# Designing a minibinder against a Phyllobacterium response regulatory domain

The target was a response regulatory domain-containing protein from Phyllobacterium, and the sequence used may represent just one domain of it. The binding site combined a helix near its N terminus, where valines lay beside positively charged side chains, with neighbouring proline-containing loops.

Target sequence: MIVDGSPVVRKVARRIIASDTTFVTTADTGFQTIAACSVEMPDVIILDSALSDMPAPDIITQVRALPGGENSKIYLCLPEIDVTKIMRAKRAGAAGYLLKPFNRASIAEILPQVPMAG

Starting minibinder, 81 residues: NLPKLNVTEEQRRKLLDTAARLRRAGYSDPEDVIDFLIIKAAEEVPDAEAIEAVDDYLLRAADGGASADEILDLFERIVNQ

A model of the two together, with the target as the first chain:
């Protein structure tokens, strides 16, 4: 799942990630993220650090409280290293972080099993 | 015809700095360069419609055979309009 308030960032992220083996969903707010996770828990969540409606640690905490919530790998997406933001996200249950801008290589490092193209 | 992108002086400086860093890094895949540039532009410039037009323009150039360096040149020209 790609969570970012920018429709252009969501568009770019979708084209990087979408494949025969990877199903991509998106959300643009923390509220929408929690609602979507209540319906079906994604394997990976890439969560923008600057959503307008909720702080990222609160989103992570609420996702972790949902049925199956411990099974998602949640990555905080931020434009530069911010130790305080990263640490708070990890305390709430994040698996790590992803710098913006990102590319196929950085996304591939955090995705579950992807067939290695020759 | 280059797509129109209205930027402040500060936004222009940040976008050109990003392009310069990508050129020094030596990316060979034009689509990787486009992805970086557009994500950065979307963070700096609130006009999502204008950024999407830039994204579509650069993707078409890459489909037409533009190199990573040519993509950077086009982006710099767009930002400097």
């Amino acid at each position: 799942m790609i969570v970012d308030g920018s429709p252009v960032v969501r568009k770019v992220a979708r084209r990087i990630i979408a494949s025969d083996t990877t199903f991509v969903t998106t959300a643009d707010t923390g509220f929408q993220t929690i609602a979507a996770c209540s319906v079906e828990m994604p394997d990976v969540i890439i969560l923008d650090s600057a959503l307008s409606d909720m702080p990222a640690p609160d989103i992570i905490t609420q996702v972790r409280a949902l049925p199956g919530g411990e099974n998602s790998k949640i990555y905080l997406c931020l434009p530069e290293i911010d130790v305080t933001k990263i640490m708070r996200a990890k305390r709430a249950g994040a698996a790590g972080y992803l710098l913006k801008p990102f590319n196929r290589a950085s996304i591939a490092e955090i995705l579950p099993q992807v067939p290695m193209a020759g | 015809n280059l797509p129109k992108l209205n930027v402040t002086e500060e936004q222009r400086r940040k976008l050109l700095d990003t392009a310069a860093r990508l050129r020094r890094a030596g990316y060979s895949d034009p689509e990787d360069v486009i992805d970086f540039l557009i994500i950065k532009a979307a963070e700096e410039v609130p006009d999502a419609e204008a950024i999407e037009a830039v994204d579509d323009y650069l993707l078409r150039a890459a489909d037409g055979g533009a190199s990573a360096d040519e993509i950077l040149d086009l982006f710099e020209r767009i930002v400097n309009q």

All structures and outcomes described here are predictions from a structural model, plausible but untested by experiment.

The binder met the site with two helices. Its helix 2 ran across target Val8 and Val12 and the stretch from Lys100 to Arg104, while its helix 3 faced target Val8, Lys11 and Arg15. Every mutation was made in the binder, and each trial was built on, and compared with, the best design so far.

## Helix 2 and the contacts with target Arg15

Trial 1, I39Y/L59Y, gave a poorer predicted binder. Binder Ile39, on helix 2, had nestled among target Val12, Lys100, Pro101 and Phe102, while Leu59, on helix 3, had rested against target Arg15. With both tyrosines present, the binder could not be placed reliably. A large ring may have crowded the space around position 39, but either mutation could have been responsible.

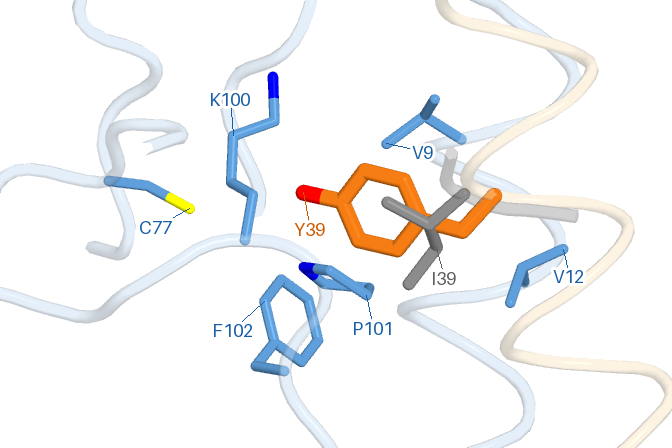
I39Y, with the old side chain in gray, the new one in orange and target residues, including Val12, Lys100, Pro101 and Phe102, in blue. These views use one predicted model apiece and draw its polar contacts as dashes; the text goes by what most predictions agree on, which may be fewer bonds.

In trial 2, I38F was expected to reduce affinity. Binder Ile38 had leaned from helix 2 onto target Val12, and the phenylalanine variant had no dependable bound structure. Both side chains are hydrophobic, so the likely difficulty was the size and rigid shape of the ring.

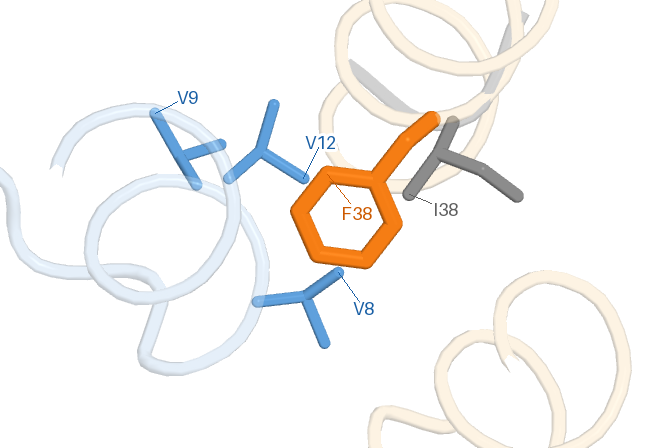
I38F, laid onto the earlier design's pose, beside target Val8, Val9 and Val12.

With L59A in trial 3, computed binding went down. Binder Leu59 had lain against target Arg15, and with alanine the binder's position became uncertain. Arginine has a hydrocarbon stem beneath its charged tip that a leucine can cover, and alanine was probably too short to do so.

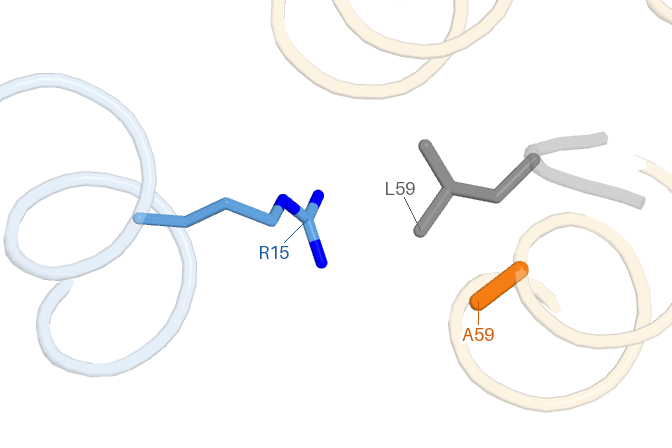
L59A next to target Arg15.

Trial 4 combined E43Y/A48L and was predicted to be damaging. Binder Glu43, on helix 2, had met target Pro79, while Ala48, on helix 3, had only grazed target Pro7 and Val8. No trustworthy complex emerged. Both replacements added bulk, which may have been hard to accommodate, but their effects could not be separated.

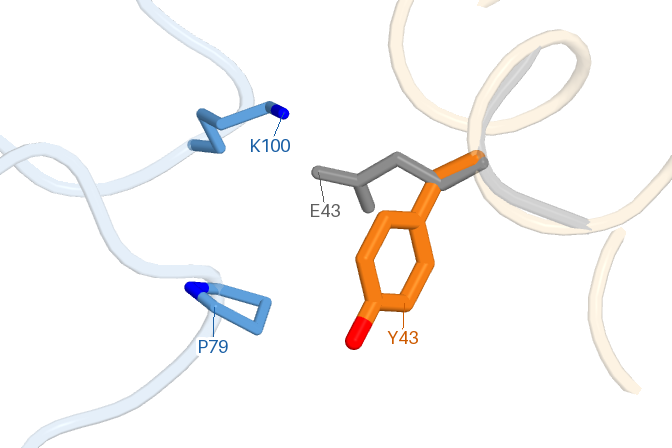
E43Y, overlaid on the earlier design's pose, near target Pro79 and Lys100.

The L59R variant of trial 5 was expected to be a weaker binder. It exchanged the leucine lying against target Arg15 for another positive charge, and the model no longer settled on a binding position. Repulsion between the arginines was plausible, although the loss of leucine's nonpolar contact would explain both this result and the alanine one.

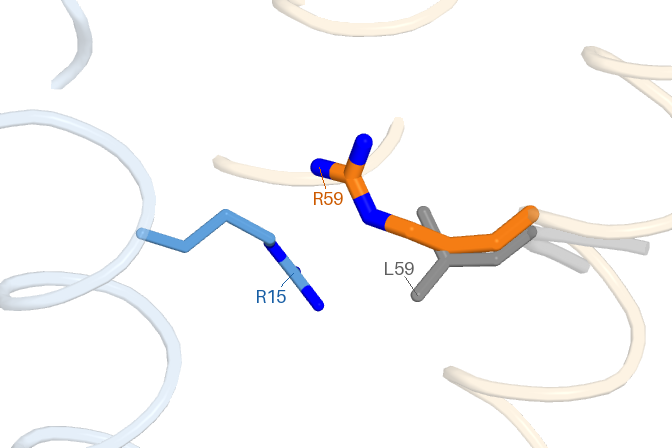
L59R beside target Arg15.

Trial 6, D35L/L59Q, lowered computed binding. Binder Asp35, on helix 2, had touched target Val12 and Ile16 and formed a salt bridge, a close pairing of opposite charges, with target Arg15. Leucine removed that charge, while glutamine made position 59 more polar, and the variant could not be positioned with confidence. Both mutations altered partners of the same arginine, so neither could be blamed alone.

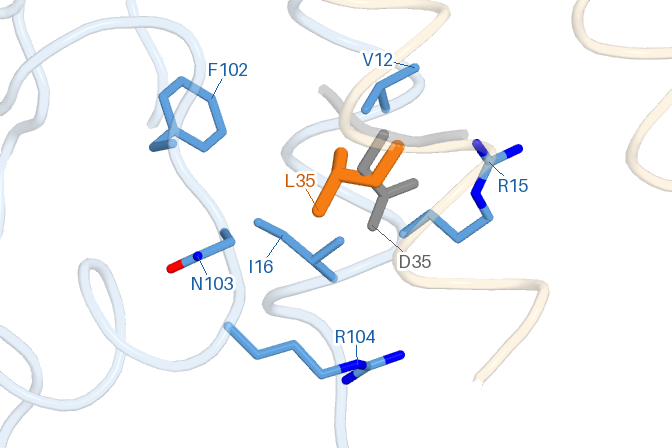
D35L among target residues including Val12, Arg15 and Ile16.

## Around target Pro7, Val8 and Val12

In trial 7, A48P was predicted to be tolerated, with essentially no change. Where binder Ala48 had skimmed target Pro7 and Val8, proline made fuller contact with Pro7. Elsewhere, binder Glu31 gained a salt bridge to target Arg15. These added contacts brought no clear benefit, and the mutation was not kept.

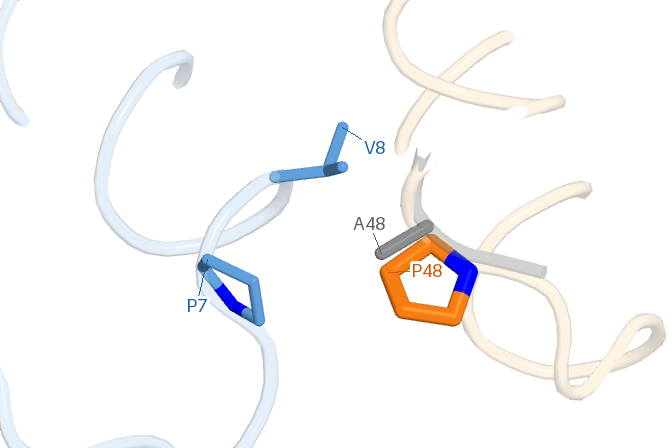
A48P near target Pro7 and Val8.

Trial 8 introduced I51K, which was expected to reduce affinity. Binder Ile51, on helix 3, had sat against target Val8, whereas the lysine variant found no convincing placement. A charged group pays a price for leaving water, and a valine surface presumably offered nothing in return.

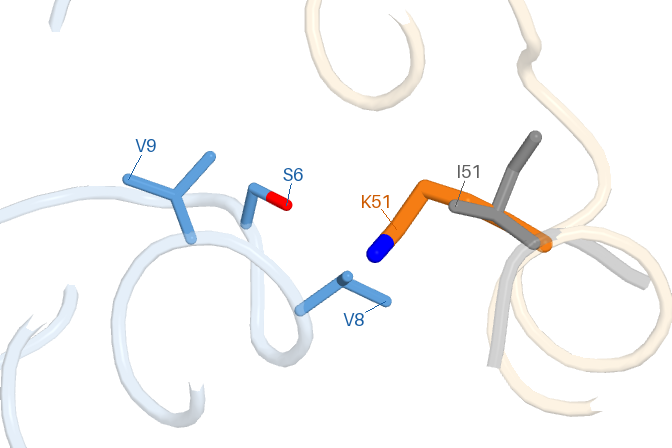
I51K, laid onto the earlier design's pose, with target Ser6, Val8 and Val9.

D35E, in trial 9, made a poorer predicted binder. Aspartate had fitted against target Val12 and Ile16 while pairing with Arg15. Glutamate kept the charge and added just one methylene group, yet the bound arrangement became unreliable. Together with trial 6, this suggested that binder position 35 suited an acid of a particular length.

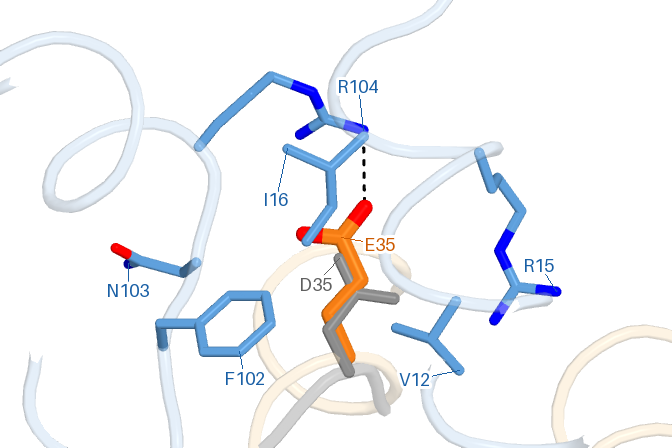
D35E with nearby target residues, including Val12, Arg15 and Ile16.

Computed binding fell with F36I/A42L in trial 10. On helix 2, binder Phe36 had covered target Pro101, Phe102 and Asn103, and Ala42 had abutted target Val8. The double mutant had no well-defined position on the target. Leucine may have been too large for the alanine's space, or the branched isoleucine may have fitted the loop poorly.

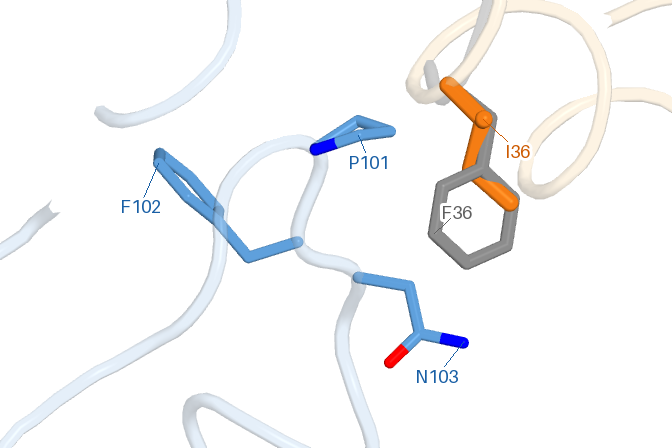
F36I, superimposed on the earlier design's pose, beside target Pro101, Phe102 and Asn103.

Trial 11, I51V, was expected to enhance affinity. Binder Val51 met target Val8 just as isoleucine had, so the contacts did not explain the gain. One possibility was that a side chain shorter by one carbon, but still nonpolar, let helix 3 sit more comfortably. This variant replaced the starting design as the best design so far, and I51V was carried forward.

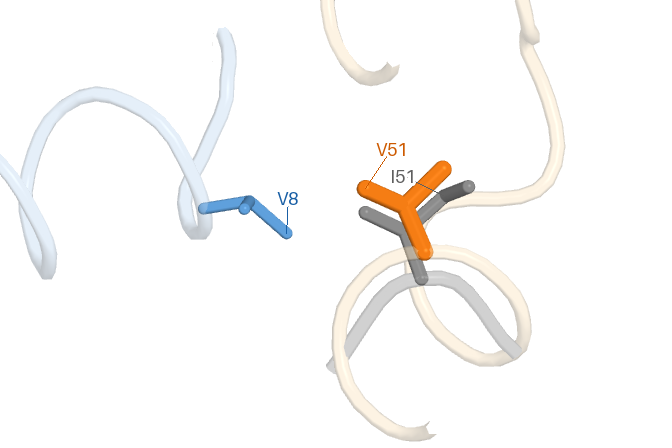
I51V next to target Val8.

## Near target Lys11, Arg15 and Arg104

In trial 12, E52K was predicted to be severely damaging. Binder Glu52, on helix 3, had formed a salt bridge with target Lys11, and after the charge reversal no reliable complex was obtained. The mutation probably turned an attraction into a repulsion.

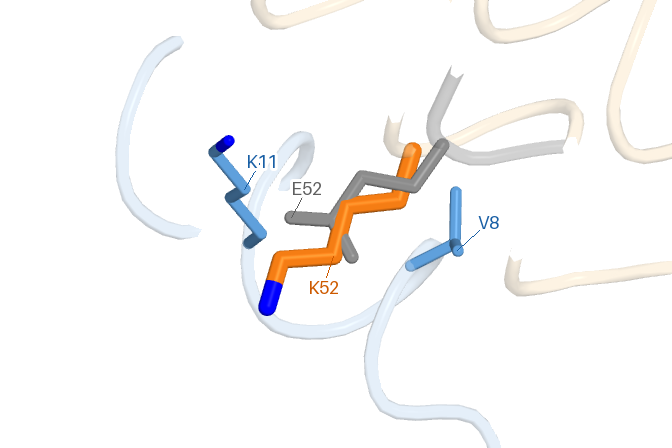
E52K near target Val8 and Lys11.

Trial 13, I34D, produced a much poorer predicted binder. Binder Ile34, on helix 2, had made only glancing contact with target Arg15, and the aspartate variant could not be placed with any certainty. So slight a contact did not explain so large a loss, especially as an acid near arginine might look attractive. Isoleucine may instead have supported the binder's own fold, a role ill suited to aspartate, which is charged and a poor helix former.

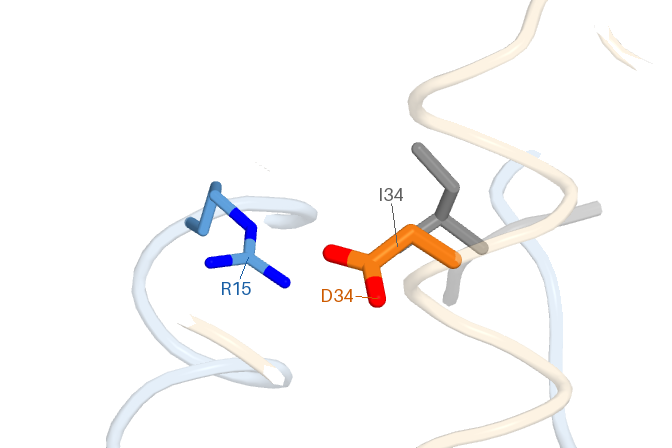
I34D beside target Arg15.

With D32N/I38T in trial 14, computed binding went down sharply. Binder Asp32, on helix 2, had paired with target Arg104 at the start, but in the best design so far it only brushed Asn103 and Arg104. Binder Ile38 still lay against target Val12. The variant, whose placement was doubtful, had lost both a negative charge and some nonpolar surface, and this trial could not tell which mattered.

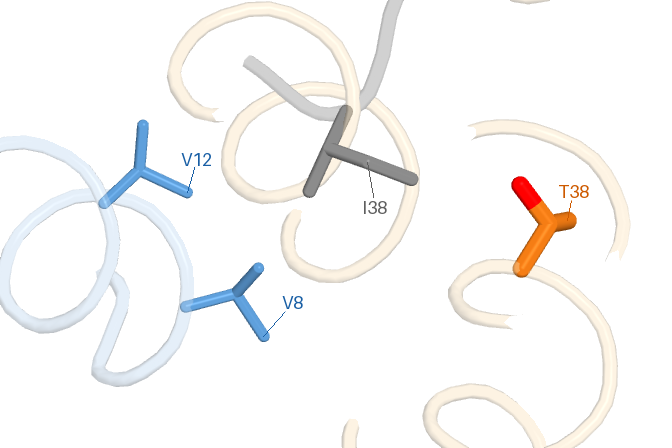
I38T, laid onto the earlier design's pose, near target Val8 and Val12.

D55S, in trial 15, was expected to give a far weaker binder. From helix 3, binder Asp55 had formed salt bridges with both target Lys11 and Arg15. With serine, the model found no secure binding position. A short, neutral side chain presumably could not replace an acid shared between those positive charges.

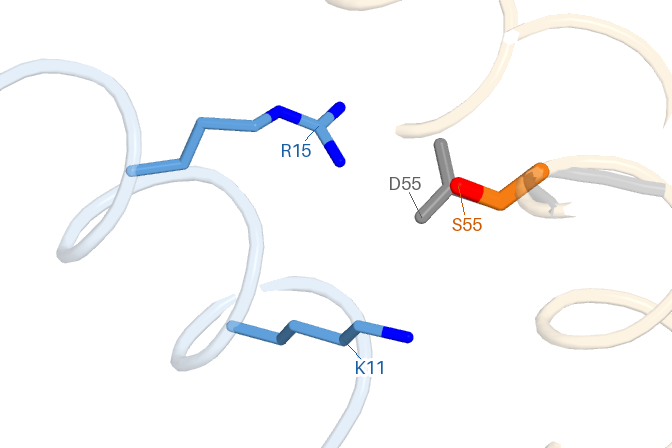
D55S, overlaid on the earlier design's pose, with target Lys11 and Arg15.

## Helix 2 along the target's loops and valines

Trial 16, F36M, was predicted to be advantageous. Binder Phe36 had touched target Pro101, Phe102 and Asn103, and methionine retained the contacts with Pro101 and Asn103. Its flexible, unbranched chain may have followed the loop better than a rigid ring. The gain came even though binder Glu43 now lay close to the similarly charged target Asp48. F36M joined I51V in the best design so far.

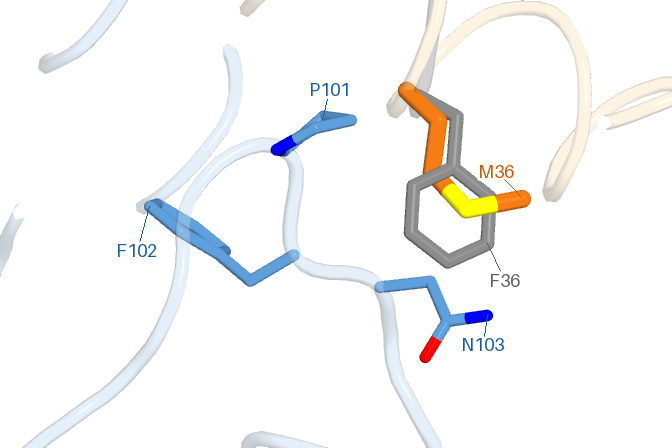
F36M beside target Pro101, Phe102 and Asn103.

In trial 17, I38T/E43M gave a better predicted binder. Binder Thr38 kept isoleucine's contact with target Val12. Binder Glu43 had lain against target Lys100 and formed a salt bridge with it, but had also been close to the negative charges of target Asp4 and Asp48. Methionine instead rested against target Pro79 and Lys100, while binder Ala48 lost a contact with target Pro7.

Relief from repulsion may have outweighed the lost salt bridge, although neither mutation was tested alone. The presence of I38T here cast suspicion on D32N in trial 14, but the surrounding sequences differed. Both I38T and E43M were carried forward.

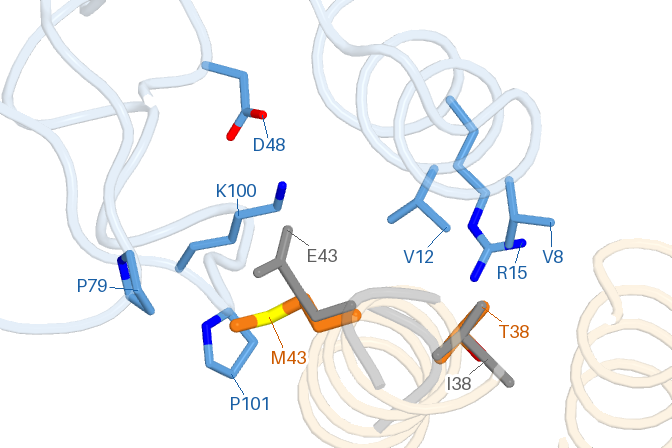
E43M and I38T with target residues including Val12, Asp48, Pro79 and Lys100.

Trial 18, D32L, was expected to reduce affinity. Binder Asp32 had been at the fringe of target Asn103 and Arg104, whereas leucine made firmer contact with Asn103. Both replacements tried at this position removed a negative charge near Arg104, so a longer-range attraction may have been worth more than the added packing. Aspartate was retained.

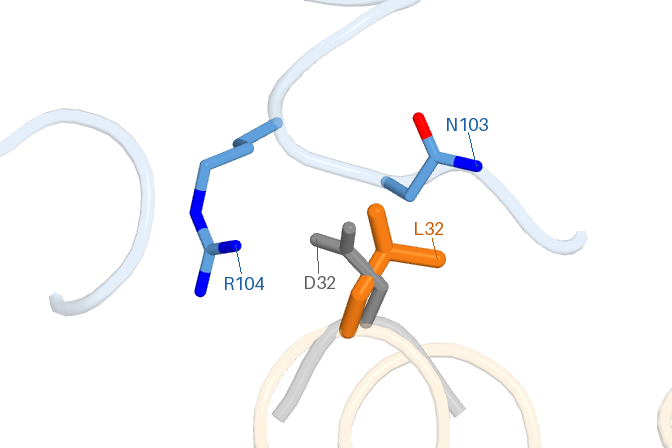
D32L near target Asn103 and Arg104.

A42E, in trial 19, was predicted to be highly damaging. The methyl group of binder Ala42 had fitted against target Val8, and the glutamate variant lacked a credible bound structure. Since the leucine in trial 10 had also accompanied a loss, limited room was a reasonable explanation, perhaps compounded here by a charge against a nonpolar surface.

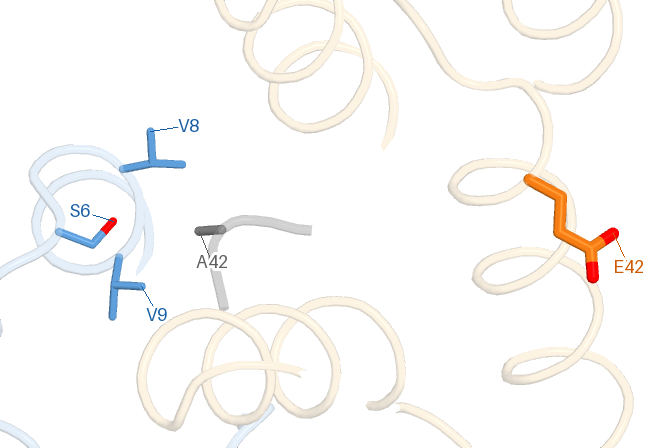
A42E, laid onto the earlier design's pose, with target Ser6, Val8 and Val9.

## The interface as a whole

The best design overall came from trial 17 and carried F36M/I38T/E43M/I51V. It was a far better predicted binder than the start, and its interface was modelled with confidence.

Final sequence: NLPKLNVTEEQRRKLLDTAARLRRAGYSDPEDVIDMLTIKAAMEVPDAEAVEAVDDYLLRAADGGASADEILDLFERIVNQ

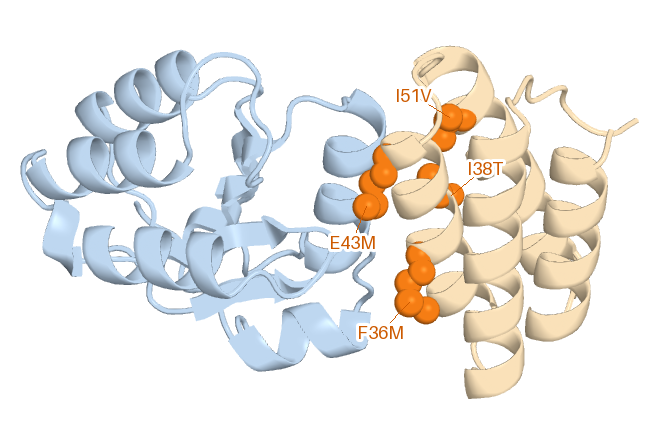
The final complex, with the target in pale blue, the binder in pale orange and the side chains that differ from the start as orange spheres.

The predictions favored compact side chains over the target's valines: binder Ala42 and Val51 against Val8, and Ile39 with threonine or isoleucine at position 38 against Val12. Along the target's loops they favored flexible, nonpolar methionine, at binder position 36 against Pro101 and Asn103, and at position 43 against Pro79 and Lys100. The evidence for Thr38, Ile39 and Met43 came only from paired mutations.

For the target's positive charges, the predictions favored acids: binder Asp35 and Asp55 facing Arg15, with Leu59 alongside, and binder Glu52 and the unvaried Asp56 facing Lys11. They also favored keeping binder Asp32 and Ile34 despite their marginal contacts. They argued against placing bulk or charge over the valines, removing or reversing the acids that faced Lys11 and Arg15, lengthening Asp35, and exchanging Leu59 for a small or positively charged side chain.